The surface covered by the binder is a largely helical one, built from three stretches of a periplasmic heavy metal sensor from Lujinxingia litoralis. Structures and binding outcomes alike are computed here; nothing has been measured.

Target sequence: MKRLTFALTALLTLTFLLPMQATAHQRHQRHQGGVERLFPSPRHVMALRDELNLSQDQQTRIRALVEEQRSAHQAQRQTLQQARASLREQVQSGANAATIRGAFDQVLELENELKRQRLELGLSLRQVLTPEQRTQLAEKAAERRQKVQKRRELRRQRTAPAAN

Starting binder, the first incumbent: SKEEFYQSVFQIIMAIYINVLRYAYKLELSKEEIEALKSALTIAEELKKEVEKVSAGSGNKQARNLISQLENLIKMLEIKLKNNS

Backbone model:
Amino acid sequence: MKRLTFALTALLTLTFLLPMQATAHQRHQRHQGGVERLFPSPRHVMALRDELNLSQDQQTRIRALVEEQRSAHQAQRQTLQQARASLREQVQSGANAATIRGAFDQVLELENELKRQRLELGLSLRQVLTPEQRTQLAEKAAERRQKVQKRRELRRQRTAPAAN
Amino acid sequence: SKEEFYQSVFQIIMAIYINVLRYAYKLELSKEEIEALKSALTIAEELKKEVEKVSAGSGNKQARNLISQLENLIKMLEIKLKNNS
Repeated sequence: MKRLTFALTALLTLTFLLPMQATAHQRHQRHQGGVERLFPSPRHVMALRDELNLSQDQQTRIRALVEEQRSAHQAQRQTLQQARASLREQVQSGANAATIRGAFDQVLELENELKRQRLELGLSLRQVLTPEQRTQLAEKAAERRQKVQKRRELRRQRTAPAAN
Repeated sequence: SKEEFYQSVFQIIMAIYINVLRYAYKLELSKEEIEALKSALTIAEELKKEVEKVSAGSGNKQARNLISQLENLIKMLEIKLKNNS
């Protein structure tokens, strides 16, 4: 009884402390494999720190984003996994359709929110960089992909059968 | 019942993700957003303690999963607040 009252009070308190929630996001990305793939990861940017001449302040901010991404990934994966498990259990136990639709809607809402968070990560990383650094980042990423492809090609040549 | 309590805890974890953490990666948070994250952290810490009390070492799988989820959520919130204080 008291534990249920505490949980409901906590939920109501959280709602009151979020004055500008949710309603601002009437439209968002609906395409699969979408906008979040357009942004390099903070780890990737840190790997290029010398090539981009990142200032110490920029490095500190990007390092914070790397740490935040790592902790969020662990929490996100676990919570989404549990939401999906809950949906699966409701289907397998023969729950009514309204219950199954509710569980499915919770999975969808969480998935959408996690996509928005990934977009916000990309936008935050973009704000740390100057326009010149963003251009250099695109060029350096292309150069790195080229070098990786060349190493793969050389490995294939070295491992190819010698007998023709 | 214990099951109703555990389900309520999971719903609060979901509400934190849906309503609070949308701004988690913003470089500059408003005072209201910072206070919302602090409130979410306090709630997550209190919920973890309550789940531990309710389960009382029973080995309940749902309780263990919720405690683990709350620990990871607490860590995520602490890191974000540290980086945006």

In the starting model, helix 1 of the binder runs through the middle of the interface. Its Ile12 and Ile16 rest on the target's Leu11 and Leu14, its Met14 on the target's Gln106 and Leu110, and its Tyr17 among the target's Ala75, Gln76, Thr79 and Leu110. The loop that follows carries binder Tyr25 and Leu27 to the target's Ser124. Helix 2 of the binder meets the target's Phe6, while helix 3 pairs binder Lys80 and Lys82 with the target's Glu68 and Glu67.

## Mutant 1: positions 19, 36 and 68

This mutant has tryptophan in place of Asn19, isoleucine in place of Ala36 and threonine in place of Ser68. It comes out behind in the prediction, so the incumbent stays. On helix 1, Asn19 rests against the target's Leu18; Trp19 meets Leu12 instead, and the whole binder sits differently. Ile36, on helix 2, makes only slight contact, as Ala36 did. On helix 3, Ser68 hydrogen-bonds to the target's Gln78, a bond Thr68 lacks. Tryptophan's bulk may be hard to fit where asparagine sat, but the three substitutions are not separated.

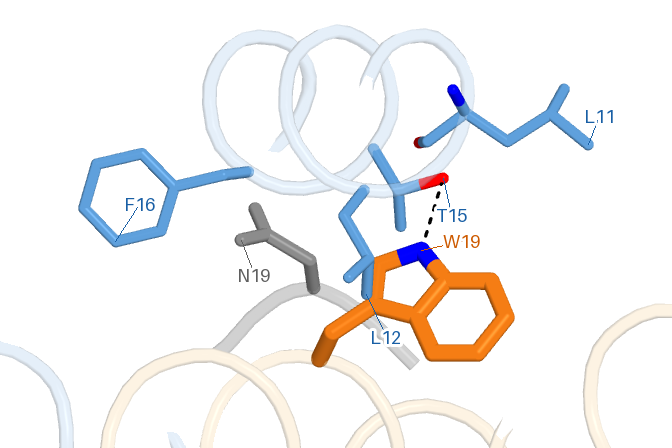
Tryptophan in place of Asn19, with the old binder laid onto the new pose: old side chain gray, new one orange, and the target's Leu11, Leu12, Thr15 and Phe16 blue. Here and below, any dashes link polar atoms that lie close in one sampled model; some don't hold up in repeat predictions, and the text doesn't count them.

## Mutant 2: positions 12 and 32

Here threonine stands in place of Ile12 and glutamine in place of Glu32. The prediction puts the mutant level with the incumbent, which is kept. Ile12, on helix 1, rests on the target's Ala7 and Leu11, whereas Thr12 only grazes that greasy patch. Gln32, on helix 2, gains contact with the target's Pro19, and binder Glu50 forms a salt bridge with the target's Arg3. These gains may offset what the smaller, more polar threonine gives up.

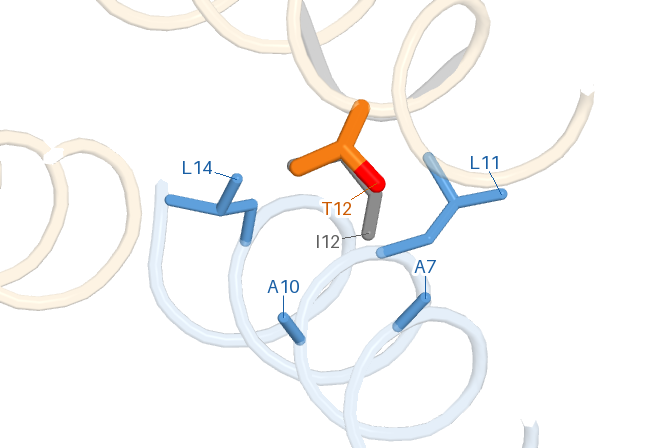
Threonine in place of Ile12, near the target's Ala7, Ala10, Leu11 and Leu14.

## Mutant 3: positions 19, 27 and 79

The substitutions are lysine in place of Asn19, proline in place of Leu27 and leucine in place of Ile79. Behind in the prediction, this mutant leaves the incumbent standing. Lys19 still rests on the target's Leu18, and Leu79, on helix 3, still lies against the target's Glu67 and Glu68. The loop changes more: Leu27 covers the target's Ser124, Gln127 and Val128, while Pro27 just brushes the first two. Binder Lys82 also loses its salt bridge with the target's Glu67. Proline's smaller greasy surface is a possible reason, though not an isolated one.

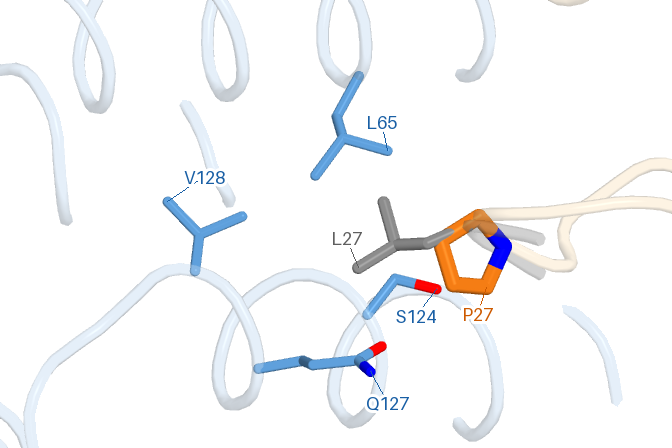
Proline in place of Leu27, near the target's Leu65, Ser124, Gln127 and Val128.

## Mutant 4: positions 14, 15 and 73

Leucine replaces Met14, valine replaces Ala15 and serine replaces Leu73. The mutant comes out far behind in the prediction, and the incumbent remains. In the incumbent, Met14 on helix 1 lies against the target's Gln106 and Leu110; Ala15 and Leu73, the latter on helix 3, make only light contact. The mutant's binding position is not predicted dependably, so there are no new contacts to read and no explanation to draw from them.

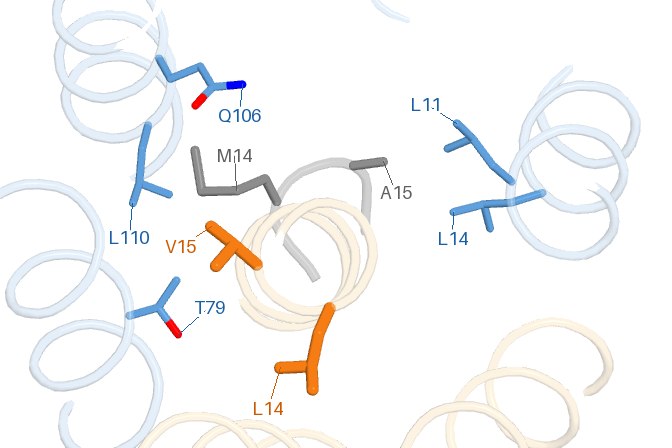
Leucine in place of Met14 and valine in place of Ala15, with the mutant laid onto the earlier design's pose, near the target's Leu11, Leu14, Thr79, Gln106 and Leu110.

## Mutant 5: positions 10, 19 and 65

Leucine takes the place of Phe10, and tyrosine the place of both Asn19 and Asn65. Far behind in the prediction, the mutant is set aside. Phe10, on helix 1, spans the target's Gln82 and Ala83; Leu10 keeps only Gln82, perhaps because it is smaller. Tyr19 actually adds the target's Leu17 to Leu18, and Tyr65, on helix 3, touches its surroundings as lightly as Asn65 did. Binder Tyr17 loses its side-chain hydrogen bond to the backbone of the target's Ala75. These modest losses do not fully explain so large a drop.

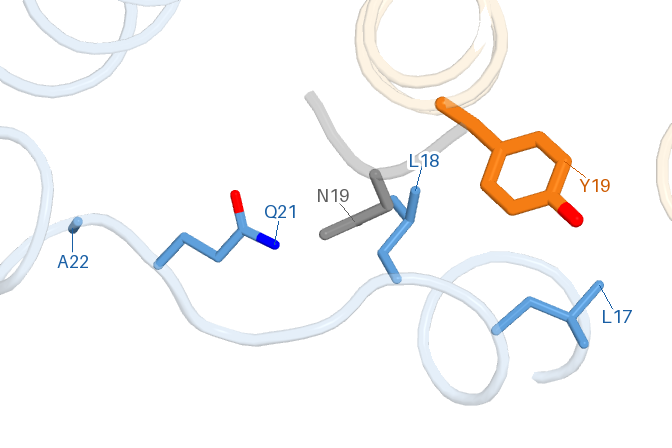
Tyrosine in place of Asn19, near the target's Leu17, Leu18, Gln21 and Ala22.

## Mutant 6: positions 21 and 27

With lysine in place of Leu21 and phenylalanine in place of Leu27, the mutant finishes level in the prediction, and the incumbent is retained. At the end of helix 1, Leu21 offers a backbone hydrogen bond to the target's Gln117. Lys21 gives that up but lies against Gln117 and Glu113 and forms a salt bridge with Glu113, as opposite charges allow. In the loop, Phe27 keeps the target's Ser124 and Val128, trading Gln127 for Arg61 and Leu65. Elsewhere, binder Asn83 loses its hydrogen bond to the target's Glu68.

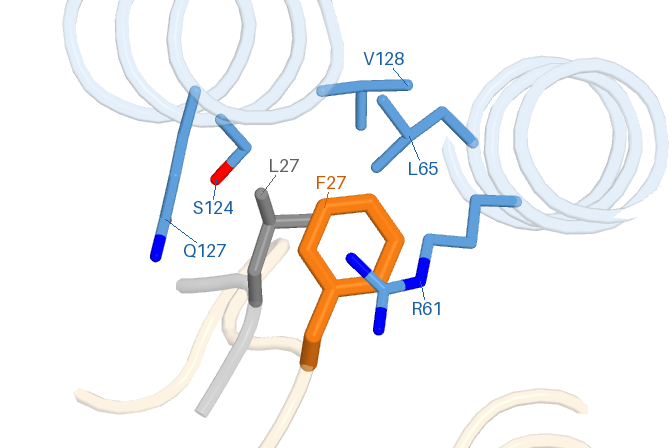
Phenylalanine in place of Leu27, near the target's Arg61, Leu65, Ser124, Gln127 and Val128.

## Mutant 7: positions 72 and 79

Glycine in place of Asn72 and tyrosine in place of Ile79, both on helix 3, make up this mutant. It lands far behind in the prediction; the incumbent carries on. Asn72 lies against the target's Gln74 and Ala75 and hydrogen-bonds to Gln78. Gly72 has no side chain to do this, a likely part of the loss. Tyr79 stays on the target's Glu67 and Glu68 and adds a side-chain hydrogen bond to the backbone of Ala64, yet binder Lys82 loses its salt bridge with Glu67.

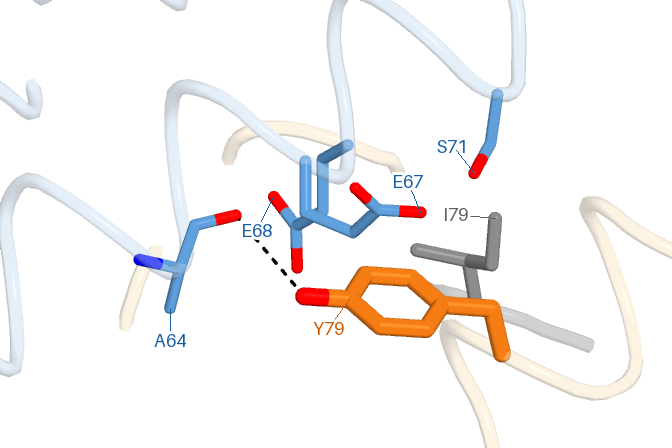
Tyrosine in place of Ile79, near the target's Ala64, Glu67, Glu68 and Ser71.

## Mutant 8: positions 14, 18 and 69

Aspartate replaces Met14, phenylalanine replaces Ile18 and proline replaces Gln69. Again the prediction places the mutant far behind, with the incumbent unchanged. Asp14 hydrogen-bonds to the target's Gln106 but leaves Leu110, a greasy neighbor that a charged side chain probably suits poorly. Phe18, also on helix 1, extends from the target's Glu109 to Leu110 and Glu113. Pro69, on helix 3, keeps the target's Gln78 and loses Gln82. Which substitution costs most is unresolved.

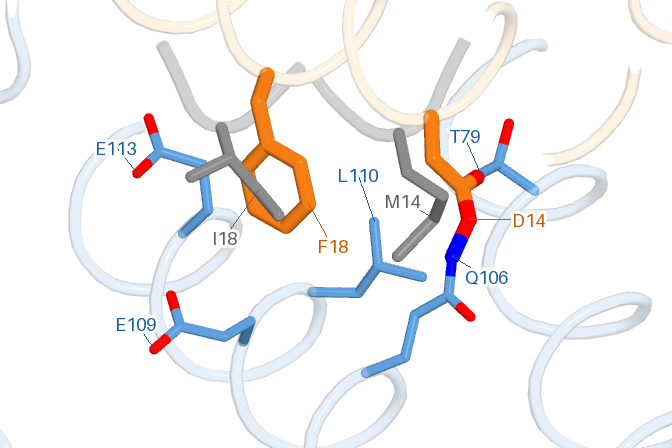
Phenylalanine in place of Ile18 and aspartate in place of Met14, near the target's Thr79, Gln106, Glu109, Leu110 and Glu113.

## Mutant 9: positions 24 and 25

In the loop after helix 1, serine stands in place of Ala24 and phenylalanine in place of Tyr25. This mutant comes out ahead in the prediction and becomes the incumbent. Ala24 merely grazes the target's Glu68, while Ser24 hydrogen-bonds to Gln117 and rests on it. Phe25 holds most of Tyr25's contacts, drops the target's Glu120 and adds Leu65. Its backbone hydrogen-bonds to Glu68 as well as Ser124. Without tyrosine's hydroxyl, phenylalanine may sit more easily beside the target's Leu65 and Leu121, but the two substitutions share the credit.

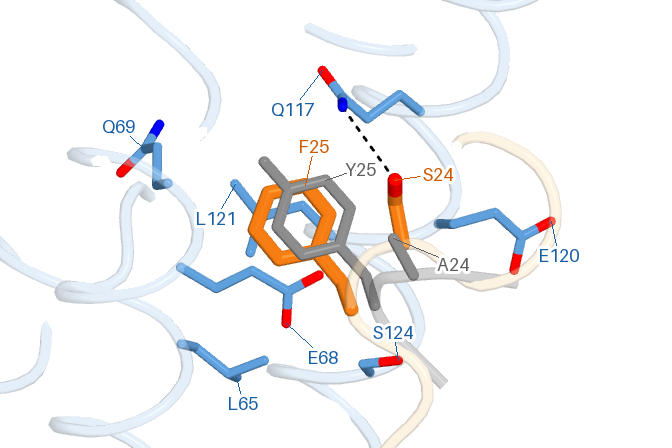
Phenylalanine in place of Tyr25 and serine in place of Ala24, near the target's Leu65, Glu68, Gln69, Gln117, Glu120, Leu121 and Ser124.

## Mutant 10: positions 10 and 80

Arginine replaces Phe10 and glutamate replaces Lys80. Far behind in the prediction, it does not displace the incumbent. In that design Phe10 lies against the target's Gln82 and Ser86, and Lys80, on helix 3, forms a salt bridge with the target's Glu68. No dependable placement emerges for the mutant, so its contacts are unknown. Glutamate would put a negative charge where the incumbent faces Glu68 with a positive one, which may contribute.

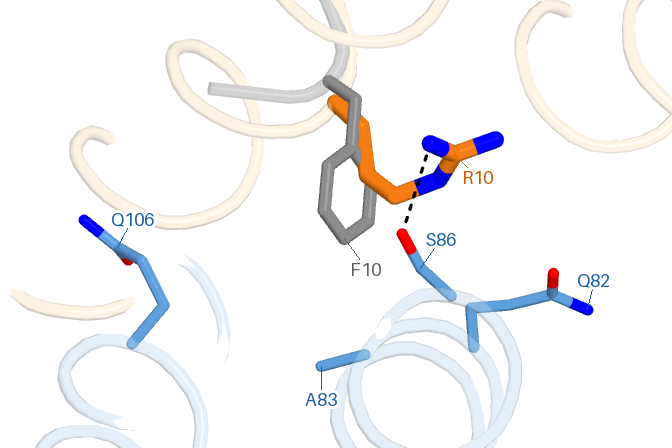
Arginine in place of Phe10, near the target's Gln82, Ala83, Ser86 and Gln106.

## Mutant 11: positions 25, 26 and 47

The substitutions are histidine in place of Phe25, phenylalanine in place of Lys26 and phenylalanine in place of Leu47. The mutant is far behind in the prediction, and the incumbent holds. His25 has no steady contact with the target. Its neighbor Phe26 takes over much of the old site, meeting the target's Leu65, Glu68, Gln117, Glu120 and Leu121. On helix 2, Phe47 reaches beyond the target's Phe6 to Ala7 and Ala10. Histidine's greater polarity may suit the loop site less well than phenylalanine, though the added contacts nearby leave the size of the drop partly unexplained.

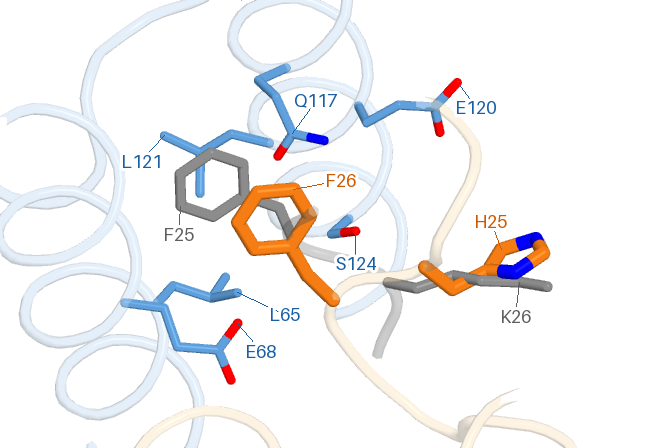
Histidine in place of Phe25 and phenylalanine in place of Lys26, with the old binder laid onto the new pose, near the target's Leu65, Glu68, Gln117, Glu120, Leu121 and Ser124.

## Mutant 12: positions 10, 21 and 68

Tyrosine in place of Phe10, phenylalanine in place of Leu21 and threonine in place of Ser68 give a mutant that comes out behind in the prediction. The incumbent stays. Tyr10 leaves the target's Gln82 and Ser86 for a hydrogen bond to Gln106, perhaps because its hydroxyl favors a polar partner. Phe21 reaches the target's Gln76, Leu110, Glu113 and Gln117, a wider set than Leu21 had. Thr68 rests on the target's Gln78 without Ser68's hydrogen bond.

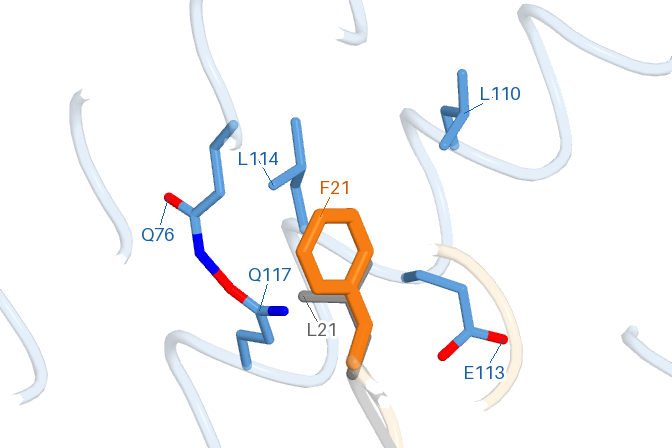
Phenylalanine in place of Leu21, near the target's Gln76, Leu110, Glu113, Leu114 and Gln117.

## Mutant 13: positions 47 and 80

Lysine replaces Leu47 and leucine replaces Lys80. The mutant falls far behind in the prediction, leaving the incumbent in place. Leu47 rests on the target's Phe6, but Lys47 finds no steady partner. Leu80 still lies against the target's Glu68; being uncharged, it cannot keep the salt bridge, a plausible part of the loss. The binder's overall position also shifts, so the effects cannot be told apart.

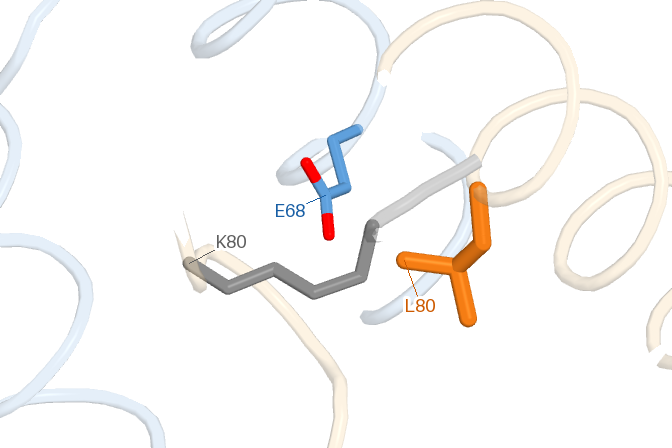
Leucine in place of Lys80, near the target's Glu68.

## Mutant 14: positions 17, 21 and 76

Histidine takes the place of Tyr17, methionine that of Leu21 and tyrosine that of Met76. Ahead in the prediction, this mutant becomes the incumbent. His17 keeps the target's Ala75, Thr79 and Leu110, adds contact with Gln76 and hydrogen-bonds to Thr79. Met21 moves from the target's Glu113 and Leu114 to Ala72 and Gln76, with a backbone hydrogen bond to Gln117. On helix 3, Met76 meets only the target's Ala72; Tyr76 adds Ser71 and Glu68, including a hydrogen bond to Glu68 that methionine's side chain is poorly suited to make. That may help, but no single substitution is isolated.

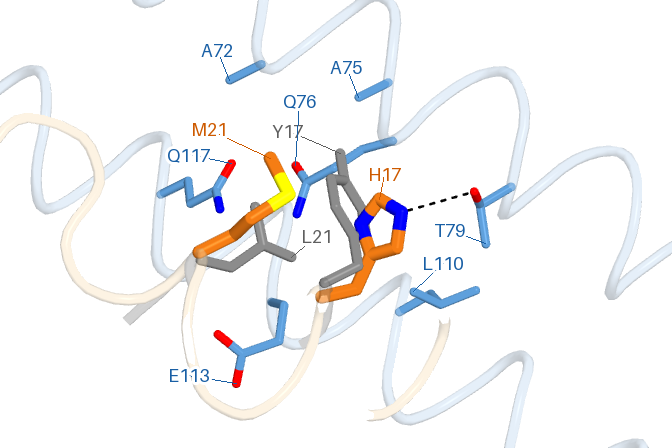
Histidine in place of Tyr17 and methionine in place of Leu21, near the target's Ala72, Ala75, Gln76, Thr79, Leu110, Glu113 and Gln117.

## Mutant 15: positions 19, 46 and 76

This mutant carries histidine in place of Asn19, asparagine in place of Glu46 and lysine in place of Tyr76. It comes out far behind in the prediction, and the incumbent is kept. His19 still meets the target's Leu18, and Asn46, on helix 2, still meets Phe6. Lys76, however, only skims the target's Ala75, losing Glu68, Ser71 and Ala72. The missing aromatic ring is a likely factor, although binder Met14 also loses the target's Leu110.

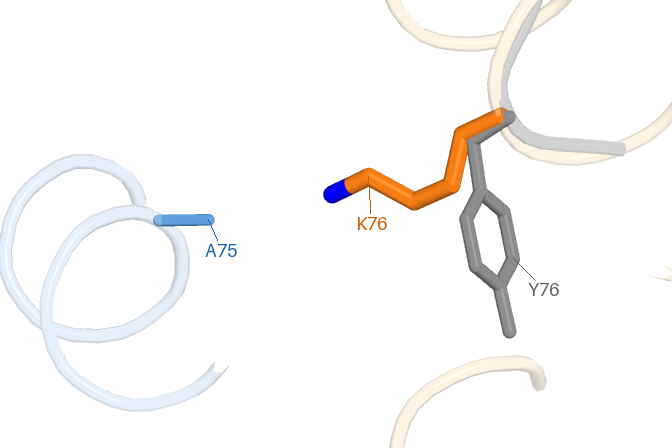
Lysine in place of Tyr76, with the old binder laid onto the new pose, near the target's Ala75.

## Mutant 16: positions 11 and 27

Leucine stands in place of Gln11 and glutamate in place of Leu27. The result is behind in the prediction, so the incumbent remains. Gln11, on helix 1, hydrogen-bonds to the target's Gln106; Leu11, whose side chain cannot, only brushes it. Glu27 gains a salt bridge with the target's Arg61 but leaves Ser124 and Gln127. The binder shifts, and its Arg22 loses a salt bridge with the target's Glu113.

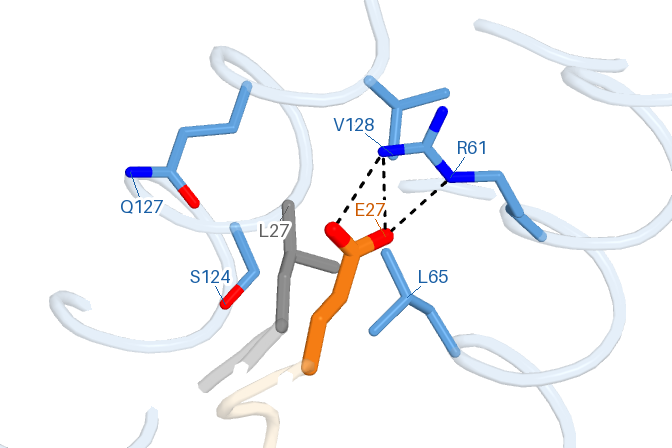
Glutamate in place of Leu27, near the target's Arg61, Leu65, Ser124, Gln127 and Val128.

## The final design

Mutant 14 is the overall best, predicted to be far better than the starting binder. It differs from the start by His17, Met21, Ser24, Phe25 and Tyr76, and its modelled interface is confident.

Final binder: SKEEFYQSVFQIIMAIHINVMRYSFKLELSKEEIEALKSALTIAEELKKEVEKVSAGSGNKQARNLISQLENLIKYLEIKLKNNS

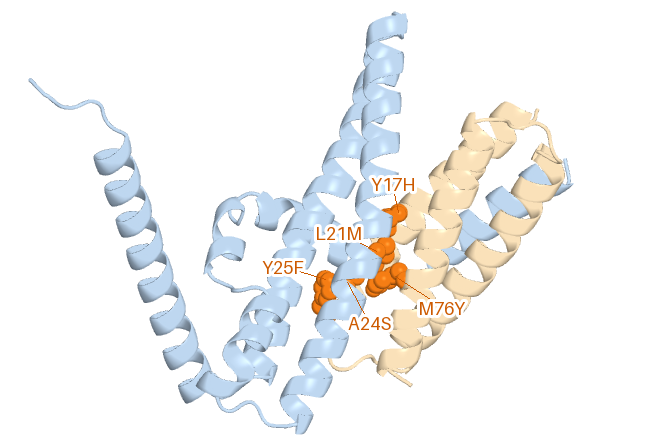
The whole final complex, with the target pale blue, the binder pale orange and the side chains that differ from the start shown as orange spheres.

## What this target wants from a binder

The predictions favor a greasy helix 1 with a few polar contacts. Phe10 and Met14 are best left alone: every replacement tried there falls behind, always alongside other substitutions. Gln11 suits the target's Gln106, and His17 its Thr79. Position 12 tolerates threonine. Asn19 seems preferable to larger side chains, even those that keep the target's Leu18. At position 21, methionine belongs to the best design, lysine is level in an earlier one, and phenylalanine is in a mutant that falls behind.

In the loop, the predictions favor Ser24 beside the target's Gln117 and Phe25 near its Leu65 and Leu121. Position 27 appears to want a greasy side chain, leucine or phenylalanine, rather than proline or glutamate.

On helix 2, Leu47 suits the target's Phe6 better than lysine, and a larger phenylalanine brings no predicted gain. On helix 3, the predictions favor Ser68 and Asn72 for hydrogen bonds, Tyr76 for the target's Glu68, and a positive Lys80 for that same glutamate. Avoid removing that charge or reversing it. Since every mutant combines substitutions, these are leanings rather than settled rules.